Designing a minibinder against a Nosocomiicoccus PemK/MazF toxin

A loop glutamine stands at the center of this site, with its backbone open to hydrogen bonds from a partner. It belongs to the target, a type II toxin-antitoxin system PemK/MazF family toxin from Nosocomiicoccus. The starting binder is a 94-residue minibinder.

Target sequence: MNMKMQKGIVLDYRKSTKDYINCITLSRYPYFDVKSQKKSFKVRPVLIIGFEKDSFPCDINVLPVSSIQSSKHRHNEYDKQIPVDILNQLGTVLNKTSYIRVHKQSVVSSNDIVNNIGPINLKDISQKFYDEIIEAHKKFYDELFE

Starting binder: MIKIKYNPETGMFIMEILTKKGYWIRAQPLGRRKKSGKVAIRVRNLNASPDEDPDDYIKEYIVVKPDKKKELKELVKAVLKAAKKIVKEAEKQQ

Structure prediction before any mutation:
Amino acid sequence: MNMKMQKGIVLDYRKSTKDYINCITLSRYPYFDVKSQKKSFKVRPVLIIGFEKDSFPCDINVLPVSSIQSSKHRHNEYDKQIPVDILNQLGTVLNKTSYIRVHKQSVVSSNDIVNNIGPINLKDISQKFYDEIIEAHKKFYDELFE
Amino acid sequence: MIKIKYNPETGMFIMEILTKKGYWIRAQPLGRRKKSGKVAIRVRNLNASPDEDPDDYIKEYIVVKPDKKKELKELVKAVLKAAKKIVKEAEKQQ
């Protein structure tokens, strides 16, 4: 099934990083594996919200996307569920109920982007939903200021 | 073990610390493209609470304001000071 998705370059390094802001893609993403007691990586969907600089390779500011299986781990304000109609347009990247975790910004390298699925611009799919995500992220960020 | 990535031209900063006591500490800039001098610190105790949520942290975001300098040394010092405080509070089991 996913063998057809192992082709191409997700990020065209000849283009400006600005061309990829607002896109959902797949990335190797660090986590701690409690069973092995080691830092590990898994492929996770991310929303690209910014780049360190205008050219590749560079570091990328992302918001992680997660299915969040347990409701006790969901934040009622900052885990934003992707509406079904938008999720269906993201089917090559996402295939189940998913949340954009606007309060868990992280950094990945552009070299960690999984190159078998092209980036999909979320703002182009729904500017309304995208604006809700950015507003929630900004609200969280502003609450960390003194 | 401390791993630091720092780009002085952009101010991009990533710091990861794994302590002997099993704390995994990650520090990174906040915001999209803003260089505000503020750094989020996320601390996880890898040995005290096996948790099913891989994003779960004892303390997720603390704002660190380096004194006024953008030098890496001052930023590292401020991050380590904040992280040490978080770990101490966590060891009191509050």

The glutamine is Q105. The target's site also includes a basic patch (R44, R101, K104), aromatic strand residues (Y29, Y31, F32), the acids E52 and D59, and a hydrophobic helix face (F140, Y141, L144, F145). However plausible they look, all structures and binding effects here are computed, not measured. Each design is made from, and compared with, the best one so far, called the parent.

Design 1. Looking at Q to N at position 28, the predicted binding verdict is strongly favorable. In the binder's third strand, either amide hydrogen-bonds to the backbone of target Q105 and rests against S106 and V107. The gains lie elsewhere, as binder S36 and K38 now engage target Y141. The shorter side chain may let the binder settle more snugly while keeping its bond. This becomes the parent.

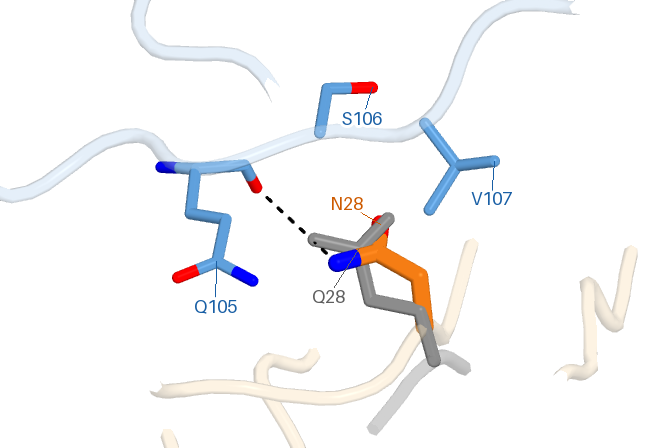
Q to N at position 28 beside target Q105, S106 and V107, with the old side chain gray, the new one orange and target residues blue. Here and below, any dashes link polar atoms that lie close in one sampled model; the description keeps to bonds found in a majority of the models.

Design 2. The binder with D to K at position 51 is predicted to bind less avidly than the parent. This loop aspartate only grazes target H73, and the lysine finds no lasting partner. Binder D55 loses its salt bridge to target R101, and binder S36 leaves target Y141. Reversing the charge probably makes this acidic loop a poorer match for the basic patch.

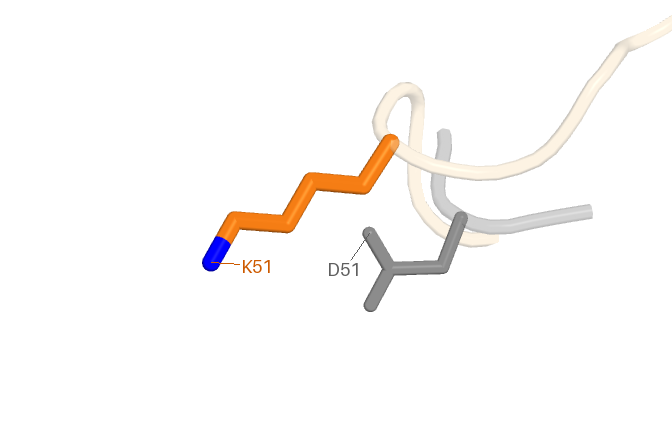
D to K at position 51, with no target residue near enough to draw.

Design 3. Our calculations indicate that D to Q at position 51, with V to H at position 63, strongly disfavors complex formation. No reliable binding pose emerges. In the parent, neither the loop aspartate nor the fifth-strand valine has a firm hold on the target, so contacts explain little. Lost negative charge or a polar ring near the hydrophobic helix could each contribute.

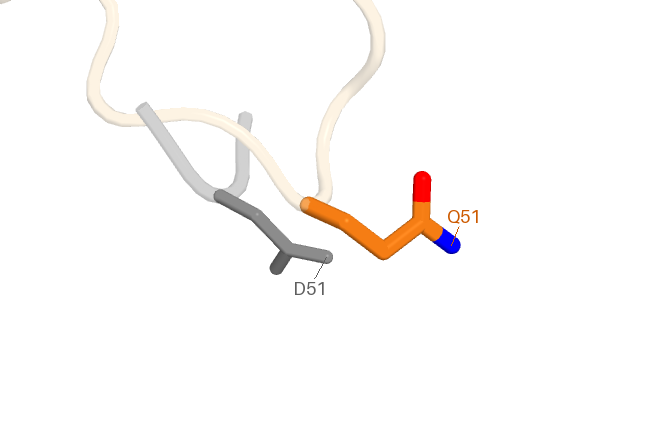
D to Q at position 51, overlaid on the parent's pose, with no target residue near enough to draw.

Design 4. My guess from the models is that S to F at position 36, with Y to M at position 57, weakens binding. Both are loop positions. The serine lies against target Y141 and bonds to it through its own backbone, whereas the phenylalanine keeps no stable contact, perhaps for lack of room. Neither residue at 57 engages the target consistently. Binder R26 and D55 also lose their links to target S106 and R101, respectively.

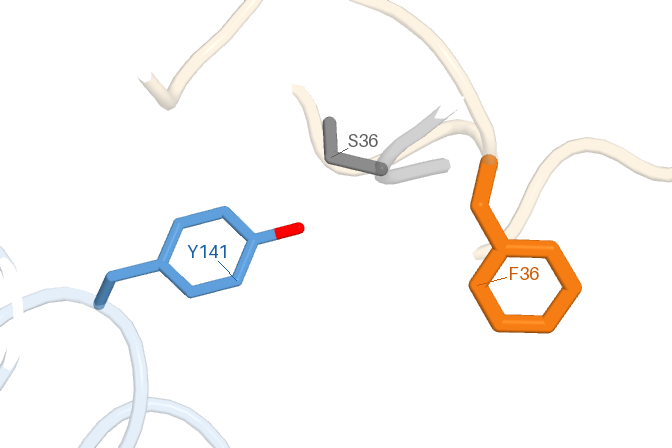
S to F at position 36 beside target Y141.

Design 5. For N to P at position 28 and K to E at position 59, the computed consequence is a large loss in binding. The complex cannot be modelled with confidence. Proline lacks the amide that bonds to target Q105 and tends to disrupt strands, making it the likelier cause. Loop residue 59 has no regular target partner in the parent, but its charge reversal could matter too.

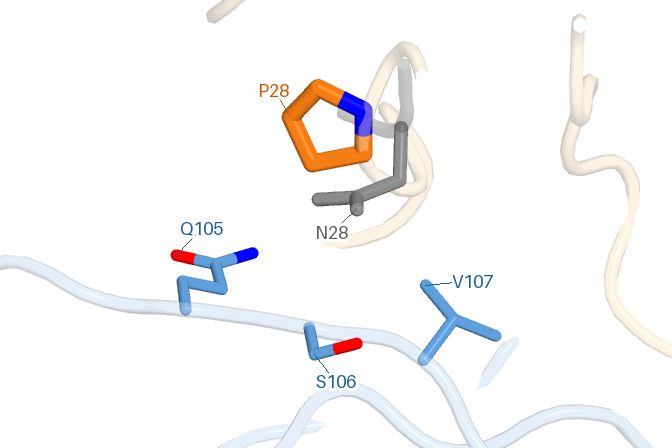
N to P at position 28, overlaid on the parent's pose, with target Q105, S106 and V107.

Design 6. Looking at M to S at position 12 and V to A at position 63, the predicted verdict is unfavorable. The second-strand methionine spans target E52, D59 and V107. Serine adds a hydrogen bond to D59 but no longer reaches V107, while the new alanine meets target F145. Despite some fresh packing elsewhere, binder N28 and P29 both lose their bonds to target Q105, which may outweigh those gains.

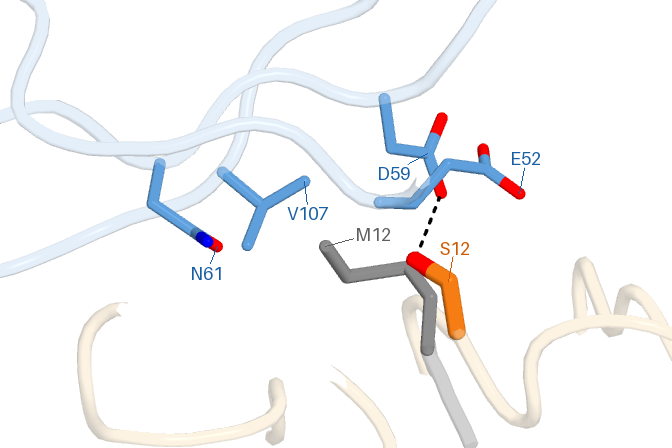
M to S at position 12 among target E52, D59, N61 and V107.

Design 7. With I to V at position 14 and L to P at position 30, the binder is expected to bind far less avidly than the parent. No trustworthy pose is found. In the parent, the second-strand isoleucine covers target V107, and the third-strand leucine nestles against target Q105, F140 and Y141. Both replacements shrink a hydrophobic contact, and proline may also distort the strand.

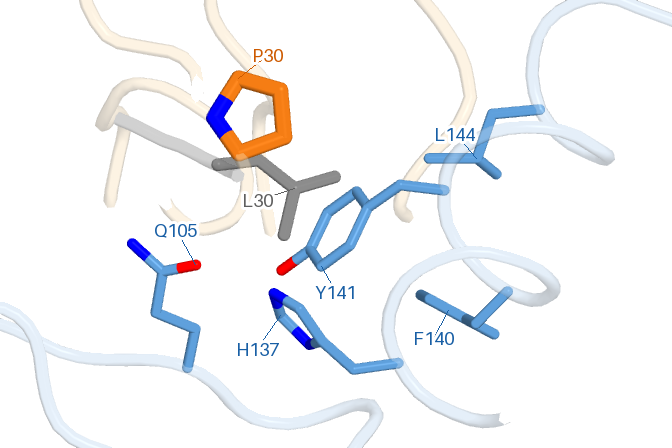
L to P at position 30 near target Q105, F140, Y141 and L144.

Design 8. Our calculations indicate that K to N at position 3, with P to V at position 29, favors complex formation. First-strand residue 3 has no settled contact before or after. The third-strand proline makes a backbone bond to target Q105, whereas valine only brushes Q105 and N61. The pose shifts: binder R32 gains a backbone bond to target Y141, and binder T10 loses its bond to target E52. These mixed contacts do not explain the result, though valine generally suits strands better than proline. Both mutations carry forward.

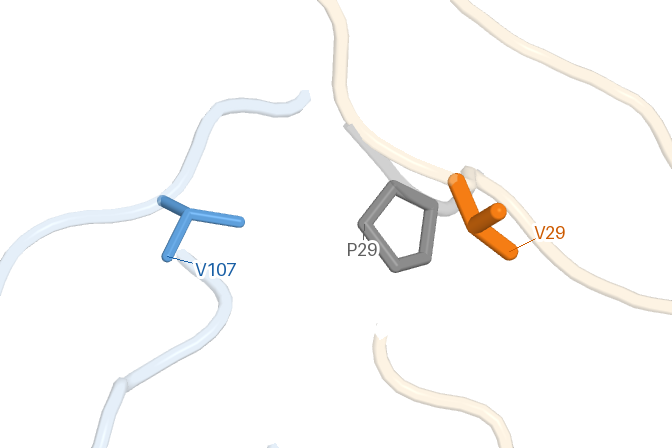
P to V at position 29 near target V107.

Design 9. My guess, going by the calculations, is that N to D at position 28 weakens binding. Aspartate still touches target V107 but loses S106 and the bond to the Q105 backbone, and binder L30 slips off target Y141. The two side chains are nearly the same size, but only asparagine can donate a hydrogen bond to a backbone carbonyl. With design 1, this suggests that the position needs both a donor and a short reach.

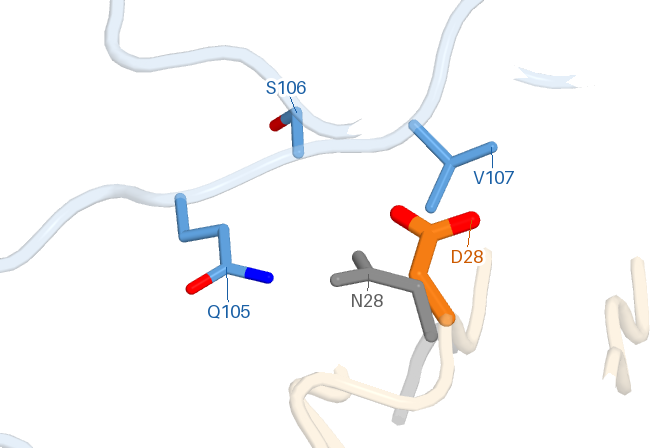
N to D at position 28 beside target Q105, S106 and V107.

Design 10. For W to F at position 24 and P to K at position 50, the predicted consequence is a gain in binding. The smaller third-strand ring keeps target F32 and K39 but gives up P30 and Y31. Loop residue 50 leaves target D33 and retains its backbone bond to target K42, while binder M12 returns to target V107. More contact is lost than gained, so the cause is unclear. The pair enters the parent.

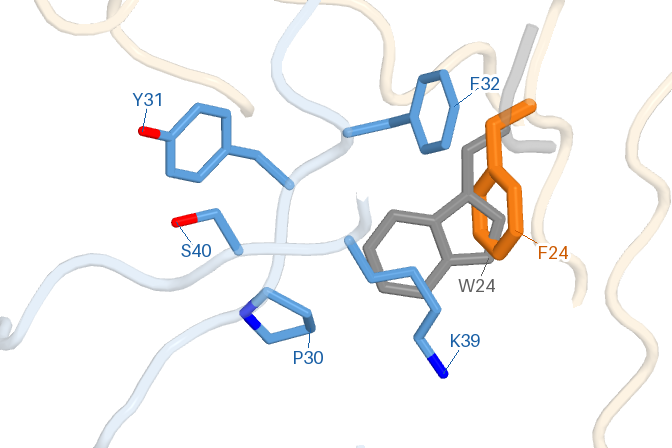
W to F at position 24 near target P30, Y31, F32 and K39.

Design 11. Looking at D to T at position 55, the computed binding verdict is unfavorable. This loop aspartate forms a salt bridge with target R44 and a hydrogen bond with target Y29. Threonine loses both, although it bonds to target R101, touches P64 and keeps the backbone bond to K104. Neutral hydrogen bonds apparently cannot replace a negative charge in this basic patch.

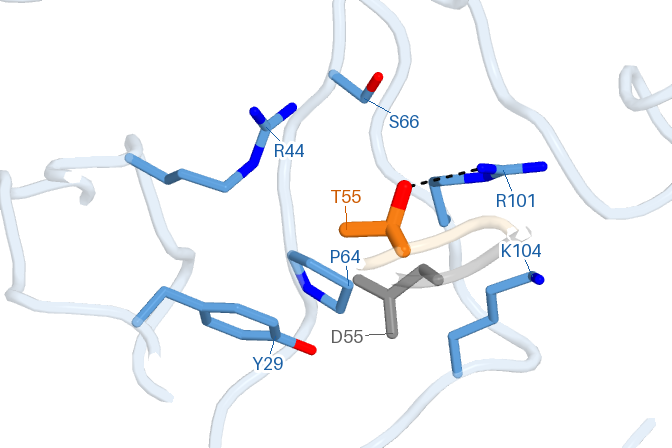
D to T at position 55 among target Y29, R44, P64, R101 and K104.

Design 12. The binder with R to W at position 44 and K to S at position 59 is predicted to bind more avidly than the parent. In the fourth strand, an arginine bonded to target S106 gives way to a broad ring lying against S106 and Y29. In the loop, serine removes a positive charge that sits against target K104, and binder Y57 gains a backbone bond to that lysine. Aromatic packing and reduced repulsion are both plausible contributors. Both mutations are kept.

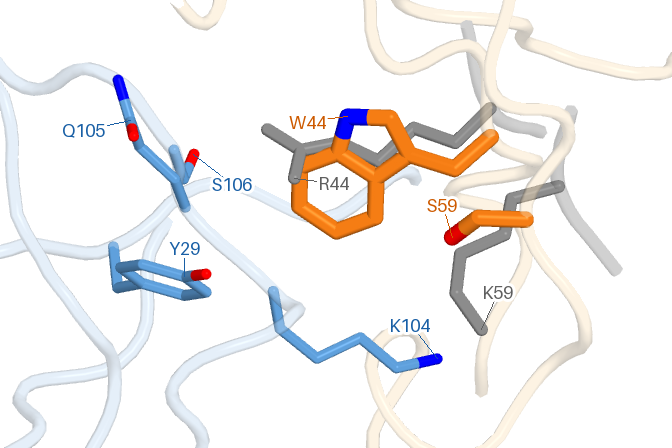
R to W at position 44 and K to S at position 59, with target Y29, K104, Q105 and S106.

Design 13. Our calculations indicate that A to Y at position 48, with D to Y at position 53, disfavors complex formation. Both lie in a binder loop. Y48 preserves the backbone pairing with target F32 and V34 and adds packing on Y31 and K42. Y53 leans on target R44 but forfeits the aspartate's salt bridges to R44 and R101 and its bond to S66. Binder N28 and R42 also release the target Q105 backbone. The extra surface seems a poor exchange for these polar links.

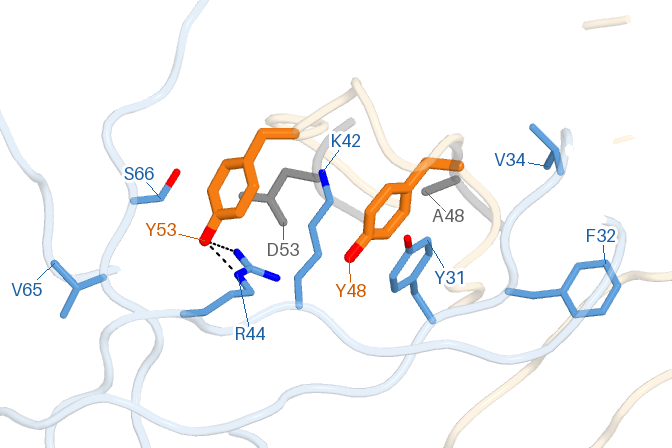
A to Y at position 48 and D to Y at position 53, with target Y31, F32, V34, K42, R44 and S66.

Design 14. My guess from the modelling is that R to Q at position 42 greatly weakens binding. This fourth-strand arginine hydrogen-bonds to the backbone of target K104 and Q105, while glutamine barely reaches that loop. Binder N28 loses its Q105 bond too, and binder W44 and L46 leave target Y29 and Y31. Arginine's length and donor groups appear to anchor the region, outweighing any repulsion from K104.

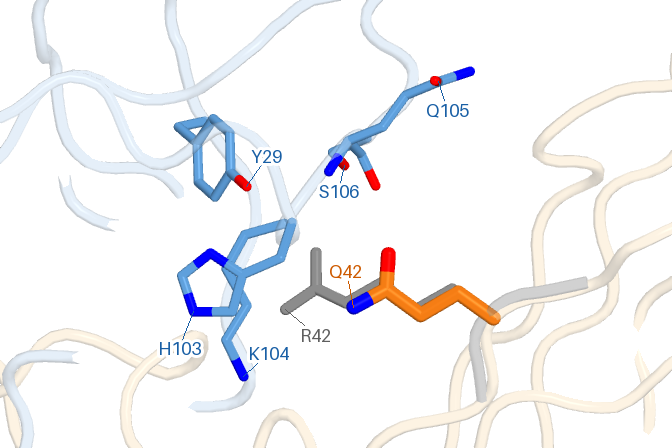
R to Q at position 42 beside target H103, K104 and Q105.

Design 15. For K to L at position 5 and A to L at position 48, the modelled consequence is a large loss in binding. The first-strand lysine forms a salt bridge with target D59, which leucine cannot replace. L48 keeps the loop's backbone pairing and adds contact with target Y31, while target S66 and R101 switch partners from binder D53 to D55. The missing salt bridge is a likely cost, but bulk at 48, shared with design 13, may also disturb the loop.

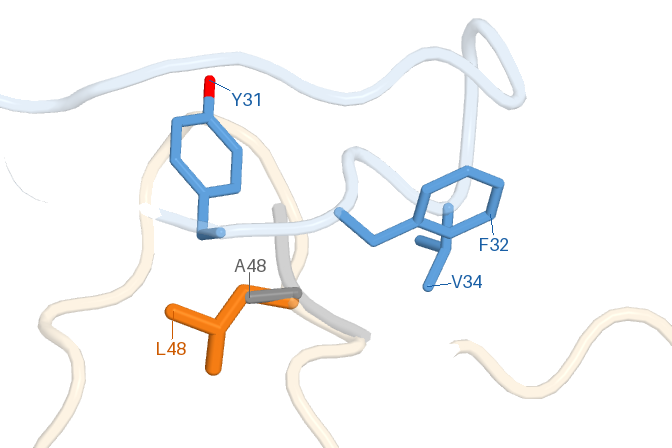
A to L at position 48 near target Y31, F32 and V34.

Design 16. Looking at D to T at position 53 and Y to F at position 57, the predicted verdict is unfavorable. In this loop, threonine merely skims target R44 and S66, losing the aspartate's salt bridges and hydrogen bond. F57 loses the backbone bond to target K104, and binder N28 again releases target Q105. As in design 13, the result fits a need for an acid at 53, though neither design tests that alone.

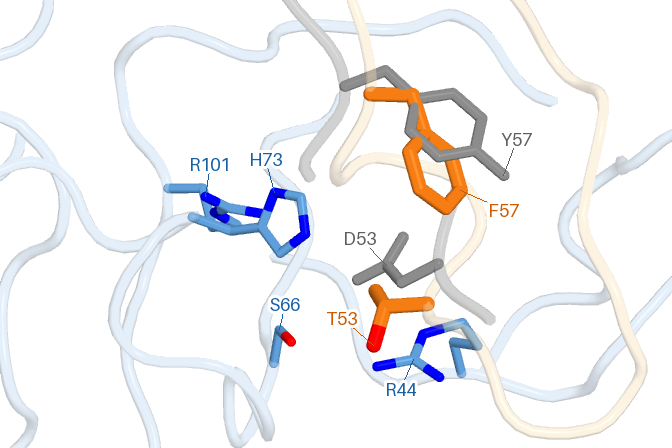
D to T at position 53 and Y to F at position 57, with target R44, S66, H73 and R101.

Design 17. The binder with V to L at position 63 is expected to bind about as avidly as the parent. The fifth-strand valine rests on target L144 and F145, and leucine on F145 alone. This helix face seems to tolerate either aliphatic side chain. The parent keeps valine.

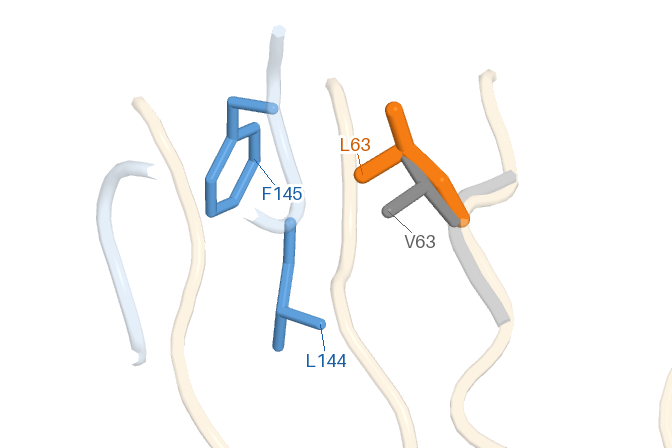
V to L at position 63 beside target L144 and F145.

The best binder overall is design 12, which has a confidently modelled interface and is predicted to bind far better than the start. It carries N3, F24, N28, V29, W44, K50 and S59.

Final binder: MINIKYNPETGMFIMEILTKKGYFIRANVLGRRKKSGKVAIRVWNLNASKDEDPDDYISEYIVVKPDKKKELKELVKAVLKAAKKIVKEAEKQQ

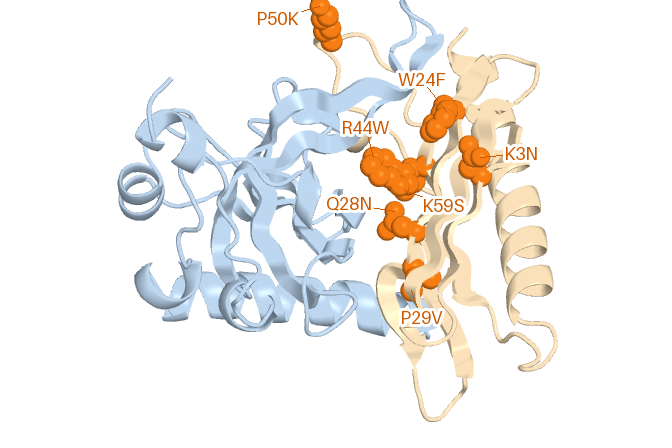
The final complex, with the target pale blue, the binder pale orange and side chains that differ from the start as orange spheres.

The predictions favor, above all, a binder that donates hydrogen bonds to the target's K104–Q105 backbone, using a short amide at position 28 and a long arginine at 42. They also favor matched charges: aspartate at binder position 55, and probably at 51 and 53, for the basic patch, and probably lysine at 5 for target D59.

Around this polar center, the favored models place binder M12 and I14 on target V107, L30 on target Y141, and valine or leucine at 63 on target F145. Binder F24 and W44 cover target F32 and Y29, respectively, and a small neutral residue at 59 sits near target K104, though each of these three arrives with a second mutation. The predictions argue against removing the acidic loop's charges or placing an acid at 28. On the evidence of paired mutations, they also discourage proline at 28 or 30 and bulky side chains at 36 or 48.